Side-chain substitutions in a minibinder against a MarR-type protein

The target was an HTH marR-type domain-containing protein from Zooshikella.

Target sequence: MRFSEIDVLDESIFFAVSSLHYVMRQKITLALEPLNITSEMLGSMLIIADKGPLTTNQFCCYQGRGRSTSKRIIDRLQQRKLIALDDNDCDKRVKSIRLLPEGERLMKQGLQAIKQARQELEKKVGTKQIVQFMSSVREMYALLQDDNG

Starting binder sequence: MSPEEFGFEMVKLGNQSFDVLDIAVEMGPEDKKKVLKKLEKLLAKMEKLEKEVKATGNPKLYKLFEFMVEPQMEKVKEKIKKLKEELQ

Predicted starting complex, target first:
Amino acid sequence: MRFSEIDVLDESIFFAVSSLHYVMRQKITLALEPLNITSEMLGSMLIIADKGPLTTNQFCCYQGRGRSTSKRIIDRLQQRKLIALDDNDCDKRVKSIRLLPEGERLMKQGLQAIKQARQELEKKVGTKQIVQFMSSVREMYALLQDDNG
Amino acid sequence: MSPEEFGFEMVKLGNQSFDVLDIAVEMGPEDKKKVLKKLEKLLAKMEKLEKEVKATGNPKLYKLFEFMVEPQMEKVKEKIKKLKEELQ
């Protein structure tokens, strides 16, 4: 099995990773499309559910995407009434984010959609192959994350 | 461009398209004109790459384009059409 019929691309680890990412993005997008949410929105609701209540600054830190992305996501989640922003009693300039019941319900639906997509992947690829792949990915990630140079 | 450069450009545009389509979901309805502009810019890049790939006469490159770019290009076209109808 090849990523392309062009040898220099098929032998490139960077092209292989980008190609796999593309195929995985297609699957996740298809799974979440009926819910009209993105992976970023789902991940954000998960952060709020696990770590909340959060200030907007704490949320941005956990998300790791930058202030403009965090603001866009927070504004959209609030507009759809999936989260609330509350004033801090000690400092009115600080807003605290909490997940609303509708947000929790949609988050659970998103998680179920991802679980179904994962099950389809495991059926197609095989559980043993997935386990071996994850082990290799975790090792590579650890080595590359700690490399200063 | 070399075949390697074409391949990386294809996967780059393909992956970039998910980000632009996600922005369309993540932005509110008052931002439809801004989203439309982003989608049209992306489509122009995809169409330019398609012309360049076809000009190479290389069937392996076109097969890769059909896999990596064409499905996303169709999604971008559909979203543009829908947004134009909503803005009318």

All structures and binding effects described here were predicted by computation, and none was measured.

The first mutant changed binder Phe8 to Ala and Leu64 to Phe. Phe8, in helix 1, had rested against target Leu9, Phe14 and Phe15, and Leu64, in helix 3, against Ser4 and Phe15. Predicted affinity declined, so the starting design was kept. Ala8 only grazed target Leu9, while Phe64 kept the leucine's partners. Lost hydrophobic packing at position 8 was the likelier cause, although neither substitution was tested alone.

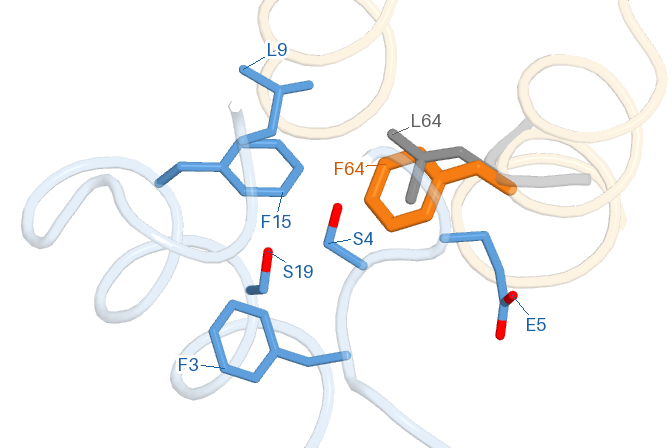
Leu64 to Phe near target Ser4 and Phe15, with the old side chain gray, the new one orange and target residues blue. In every panel, a dashed line is a polar contact in that particular model; the text follows the consensus of the predictions, so the two can differ.

The next mutant changed Gly7 to Ala and Gln72 to Glu. Gly7 had lightly brushed target Leu9 and Phe15, and Gln72 had lain against Tyr22. The pair left a much weaker binder in the model. Ala7 packed against both hydrophobic residues, but binder Phe8 lost target Leu9, and Glu72 hardly reached Tyr22. Crowding at position 7 or the new charge could have been responsible.

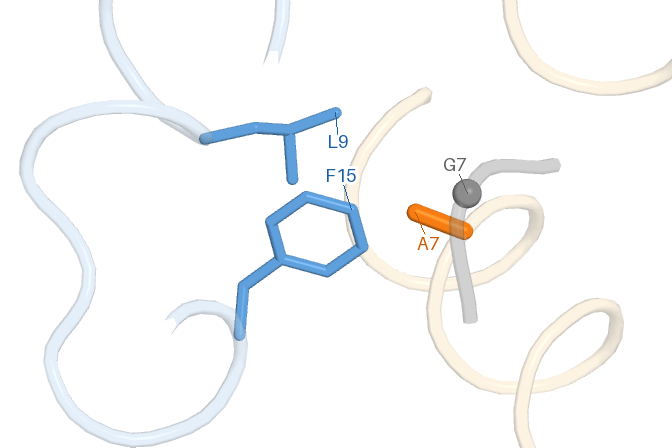
Gly7 to Ala beside target Leu9 and Phe15.

Near the end of helix 1, Asp22 to Gln was combined with Glu26 to Lys. Asp22 had formed a salt bridge with target Arg25. Glu26 had formed one with Arg72, hydrogen-bonded to Thr38 and contacted Met41 and Ile73. With these installed, the binder was predicted to be far inferior. It could not be placed reliably on the target, plausibly because two arginines had lost their acidic partners and one now faced a positive charge.

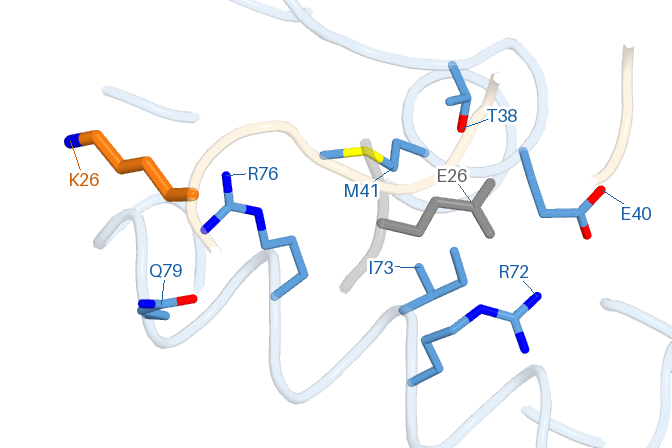
Glu26 to Lys, overlaid on the earlier pose, near target Thr38, Met41 and Arg72.

Another mutant changed Glu4 to Arg and Gly7 to Met. Glu4 had touched target Val8, and Gly7 had sat close to Leu9 and Phe15. In the model, this binder fell far short of the best design so far. Arg4 lost Val8, and although Met7 reached target Phe15, binder Phe8 lost Leu9 and Phe14. Both replacements of Gly7 had thus coincided with poorer Phe8 packing, suggesting little spare room there.

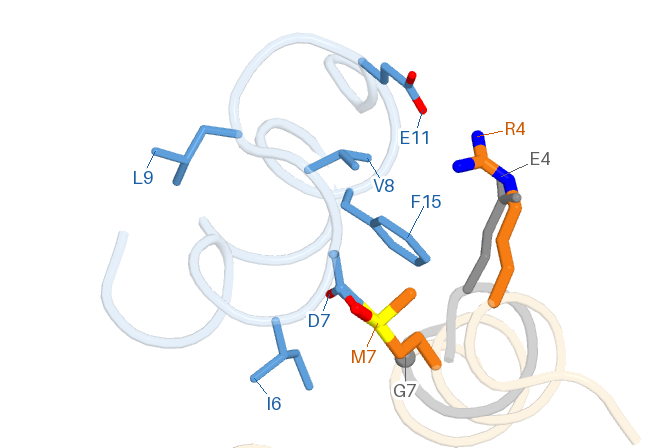
Gly7 to Met and Glu4 to Arg near target Val8, Leu9 and Phe15.

Glu26 to Asp, paired with Lys60 to Arg, shortened the acid that had reached target Thr38, Met41, Arg72 and Ile73. Lys60 had lain against target Glu5. Together, the substitutions severely impaired predicted binding. Arg60 added contact with target Ile6. Asp26 kept the Arg72 salt bridge but traded its other partners for Arg76, which suggested that charge without reach was insufficient.

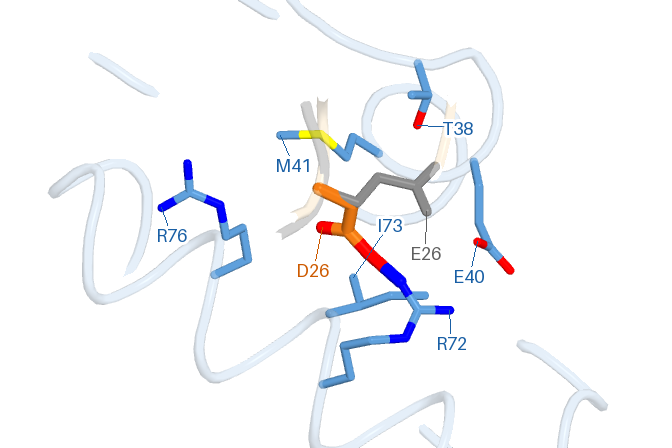
Glu26 to Asp among target Thr38, Arg72 and Arg76.

Glu26 to Gln kept the length but removed the charge facing target Arg72. It came with Pro29 to Glu, at a loop position that had skimmed target Arg76 and Gln79. The modelled interaction was much weaker than that of the best design so far. Gln26 retained Thr38 and Met41 but lost Arg72 and Ile73, and Glu29 found no stable partner. Position 26 probably needed charge as well as length.

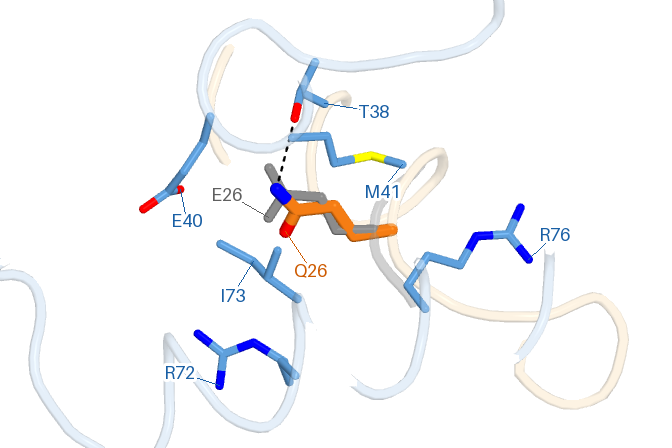
Glu26 to Gln near target Thr38, Met41 and Arg72.

Pro3 to Val and Asp19 to Glu altered, respectively, a contact with target Ile6 and a salt bridge with target Arg25. Predicted affinity held roughly steady, and the pair was not kept. Val3 still met Ile6, whereas Glu19 made no lasting contact, so this salt bridge appeared dispensable.

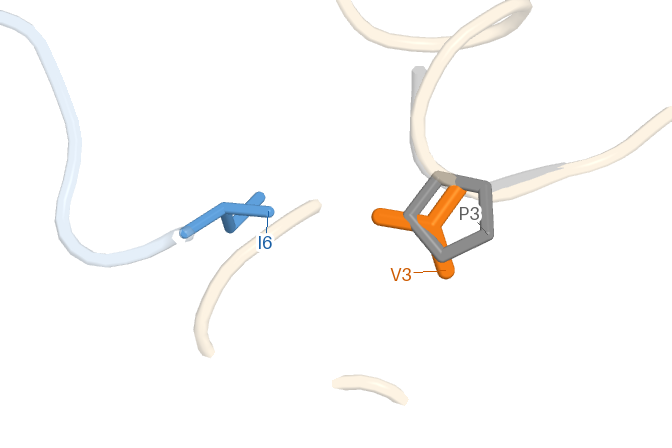
Pro3 to Val beside target Ile6.

The following mutant changed Phe18 to Asp and Asp19 to Trp. The Phe18 ring had covered target Tyr22, Arg25, Gln26 and Thr29, next to the Asp19 salt bridge. The result was a far weaker predicted binder. Asp18 gained a salt bridge with Arg25 and a hydrogen bond to Gln26, while Trp19 scarcely met Arg25. Binder Asn15 also lost contacts with target Ser18 and Tyr22. The new polar bonds apparently could not replace the ring's broad packing.

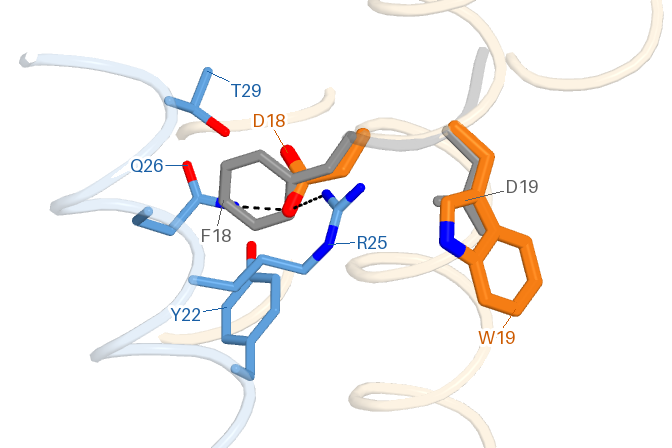
Phe18 to Asp and Asp19 to Trp near target Tyr22, Arg25 and Gln26.

Met27 to Arg was tried with Leu64 to Val. Met27, in the loop, had leaned on target Arg72, and Leu64 on Ser4 and Phe15. The binder was expected to be about equivalent and was not adopted. Arg27 still lay against Arg72 despite the like charge, and Val64 largely withdrew from its partners. Neither original side chain seemed essential.

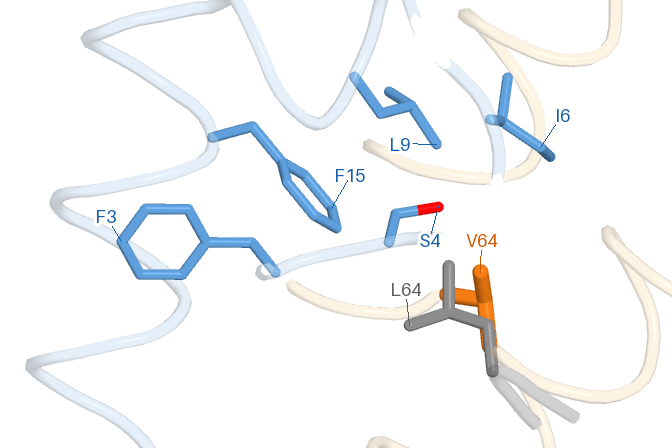
Leu64 to Val near target Ser4 and Phe15.

In the middle of helix 1, Val11 to Ala accompanied Asn15 to Asp. Val11 had contacted target Phe15 and Ser18, while Asn15 had touched Tyr22 and hydrogen-bonded to His21 and the Ser18 backbone. In the prediction, this mutant roughly matched the best design so far without replacing it. Ala11 lost most of its packing, but Asp15 kept the His21 bond and gained a salt bridge with target Arg25. The loss and gain may have cancelled.

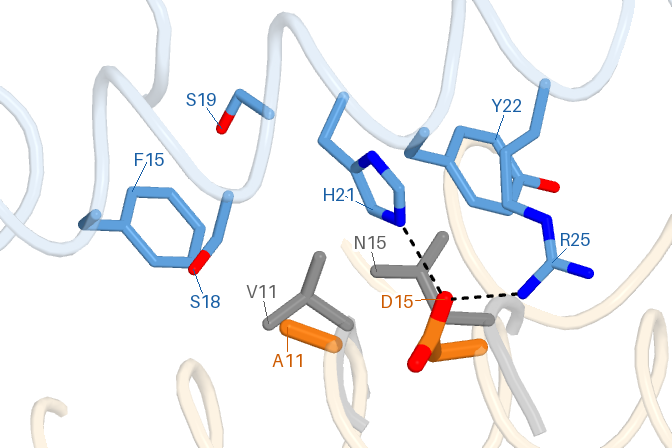
Asn15 to Asp and Val11 to Ala near target Phe15, Ser18, His21 and Arg25.

Glu26 to Asp then returned alongside Phe67 to Tyr. Glu26 had spanned the target's Thr38 and Arg72 site, and Phe67 had touched Val23 and made a backbone hydrogen bond to Tyr22. These substitutions greatly impaired computed binding. Asp26 engaged only target Arg76, and Tyr67 kept just a faint contact with Val23. The shorter acid again seemed a poor fit, though the tyrosine may have contributed.

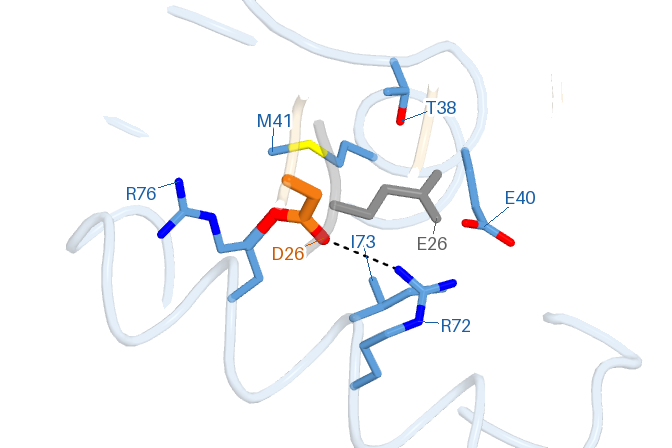
Glu26 to Asp near target Thr38, Ile73 and Arg76.

In the loop, Met27 to Ala was combined with Gly28 to Met. Met27 had contacted target Arg72, while Gly28 had only brushed Arg76 and Gln79. The predicted interaction was stronger than that of the best design so far, and both substitutions were carried forward. Ala27 made little contact, but Met28 settled against target Asp75 and Gln79, and binder Pro29 now also packed against Gln79. A long side chain in place of glycine probably helped by extending the interface.

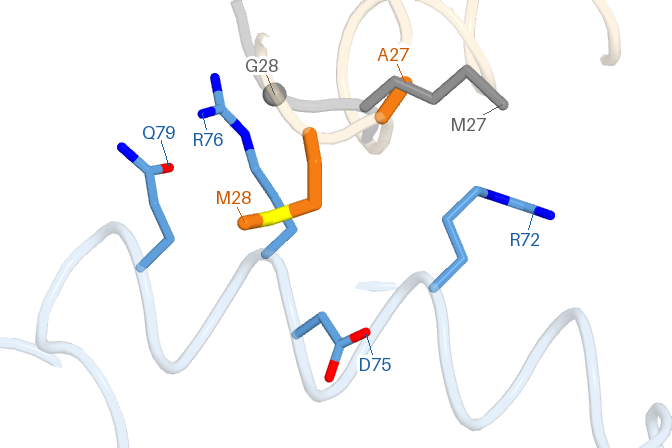
Gly28 to Met and Met27 to Ala near target Arg72, Asp75 and Gln79.

On this new background came Phe18 to Thr and Pro29 to Lys. Phe18 had lain across target Tyr22, Arg25 and Gln26, and Pro29 against Gln79. Predicted affinity fell sharply. No dependable binding pose emerged, so contacts could not explain the result, although threonine may have been too small to stand in for the ring.

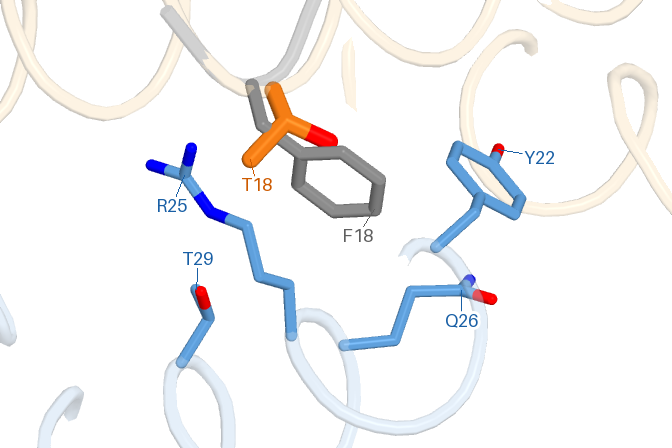
Phe18 to Thr near target Tyr22, Arg25 and Gln26.

Phe18 to His offered that same target patch a different ring, while Met28 to Leu altered the residue resting on target Asp75 and Gln79. The pair left an about equally good binder in the model and was not retained. Both new residues kept their predecessors' packing partners, and His18 added a hydrogen bond to the target Tyr22 backbone. A flat ring, even a polar one, seemed sufficient at position 18.

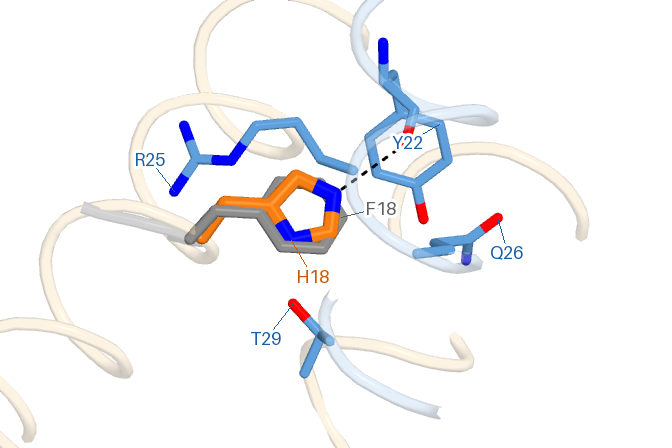
Phe18 to His beside target Tyr22, Arg25 and Gln26.

Phe18 to Glu was paired with Ala27 to Gln, replacing the ring over target Tyr22, Arg25 and Gln26 and a small residue that had grazed Arg72 and Arg76. This binder was predicted to be markedly inferior, and its placement was too uncertain to assign contacts. Every mutant lacking a ring at position 18 had now fared badly, which pointed to lost packing, although each carried a second substitution.

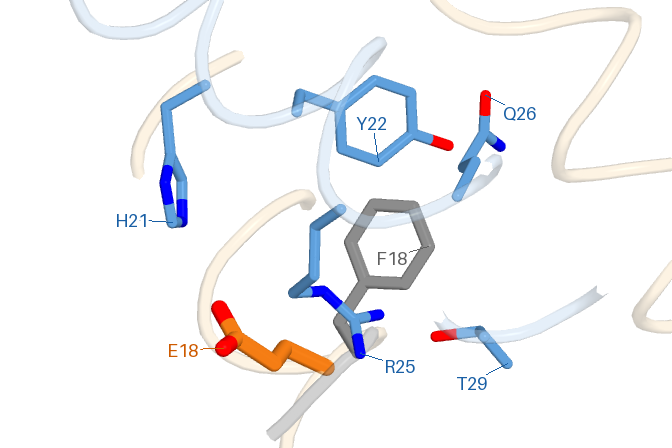
Phe18 to Glu near target Tyr22, Arg25 and Gln26.

Another mutant changed Asn15 to His and Met68 to Phe. Asn15 had hydrogen-bonded to target His21 and the backbones of Ser18 and Tyr22, while Met68, in helix 3, had rested on Ser19 and Tyr22. This binder was predicted to outperform the best design so far, and both substitutions were kept. His15 retained the Ser18 backbone bond, added hydrogen bonds to the Ser18 side chain and Arg25, and packed against His21 and Tyr22. Phe68 kept the methionine's partners and also reached target Phe15. The two rings probably filled the central interface better, outweighing the loss of binder Asp22's salt bridge and of Leu64's contact with Phe15, but their contributions could not be separated.

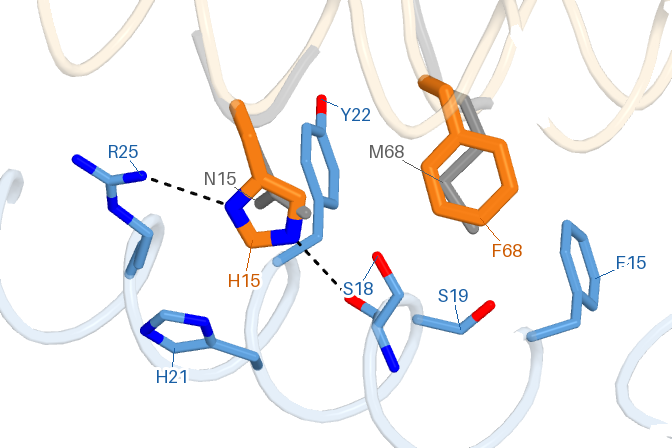
Asn15 to His and Met68 to Phe among target Phe15, Ser18, Tyr22 and Arg25.

The best design overall carried Asn15 to His, Met27 to Ala, Gly28 to Met and Met68 to Phe, and was predicted to bind far better than the starting design.

Final binder sequence: MSPEEFGFEMVKLGHQSFDVLDIAVEAMPEDKKKVLKKLEKLLAKMEKLEKEVKATGNPKLYKLFEFFVEPQMEKVKEKIKKLKEELQ

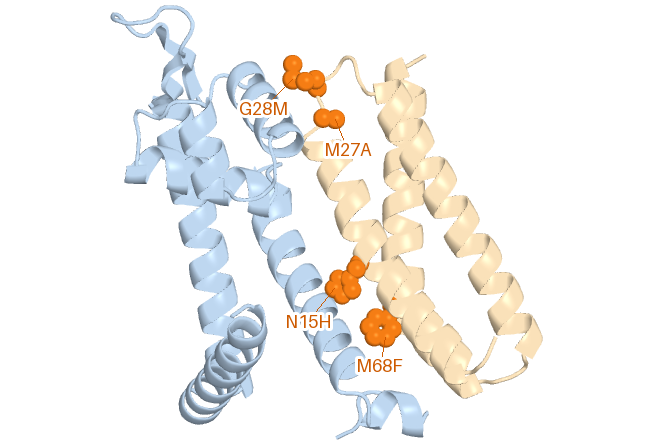
The final complex, with the target pale blue, the binder pale orange and the substituted side chains as orange spheres.

Taken together, and allowing for the paired substitutions, the predictions favored a binder with rings along the main interface: Phe8 against target Leu9, Phe14 and Phe15, Phe or His at position 18 against target Tyr22, Arg25 and Gln26, and His15 together with Phe68 around target Ser18 and Tyr22. They also favored glutamate at binder position 26, with the length to reach target Thr38 and the charge to pair with Arg72, and Met or Leu at position 28 against target Asp75 and Gln79. Binder positions 3, 19, 27 and 64 tolerated some change. The predictions argued against shrinking Phe8, enlarging Gly7, removing the ring at position 18, or shortening Glu26, neutralizing it or reversing its charge.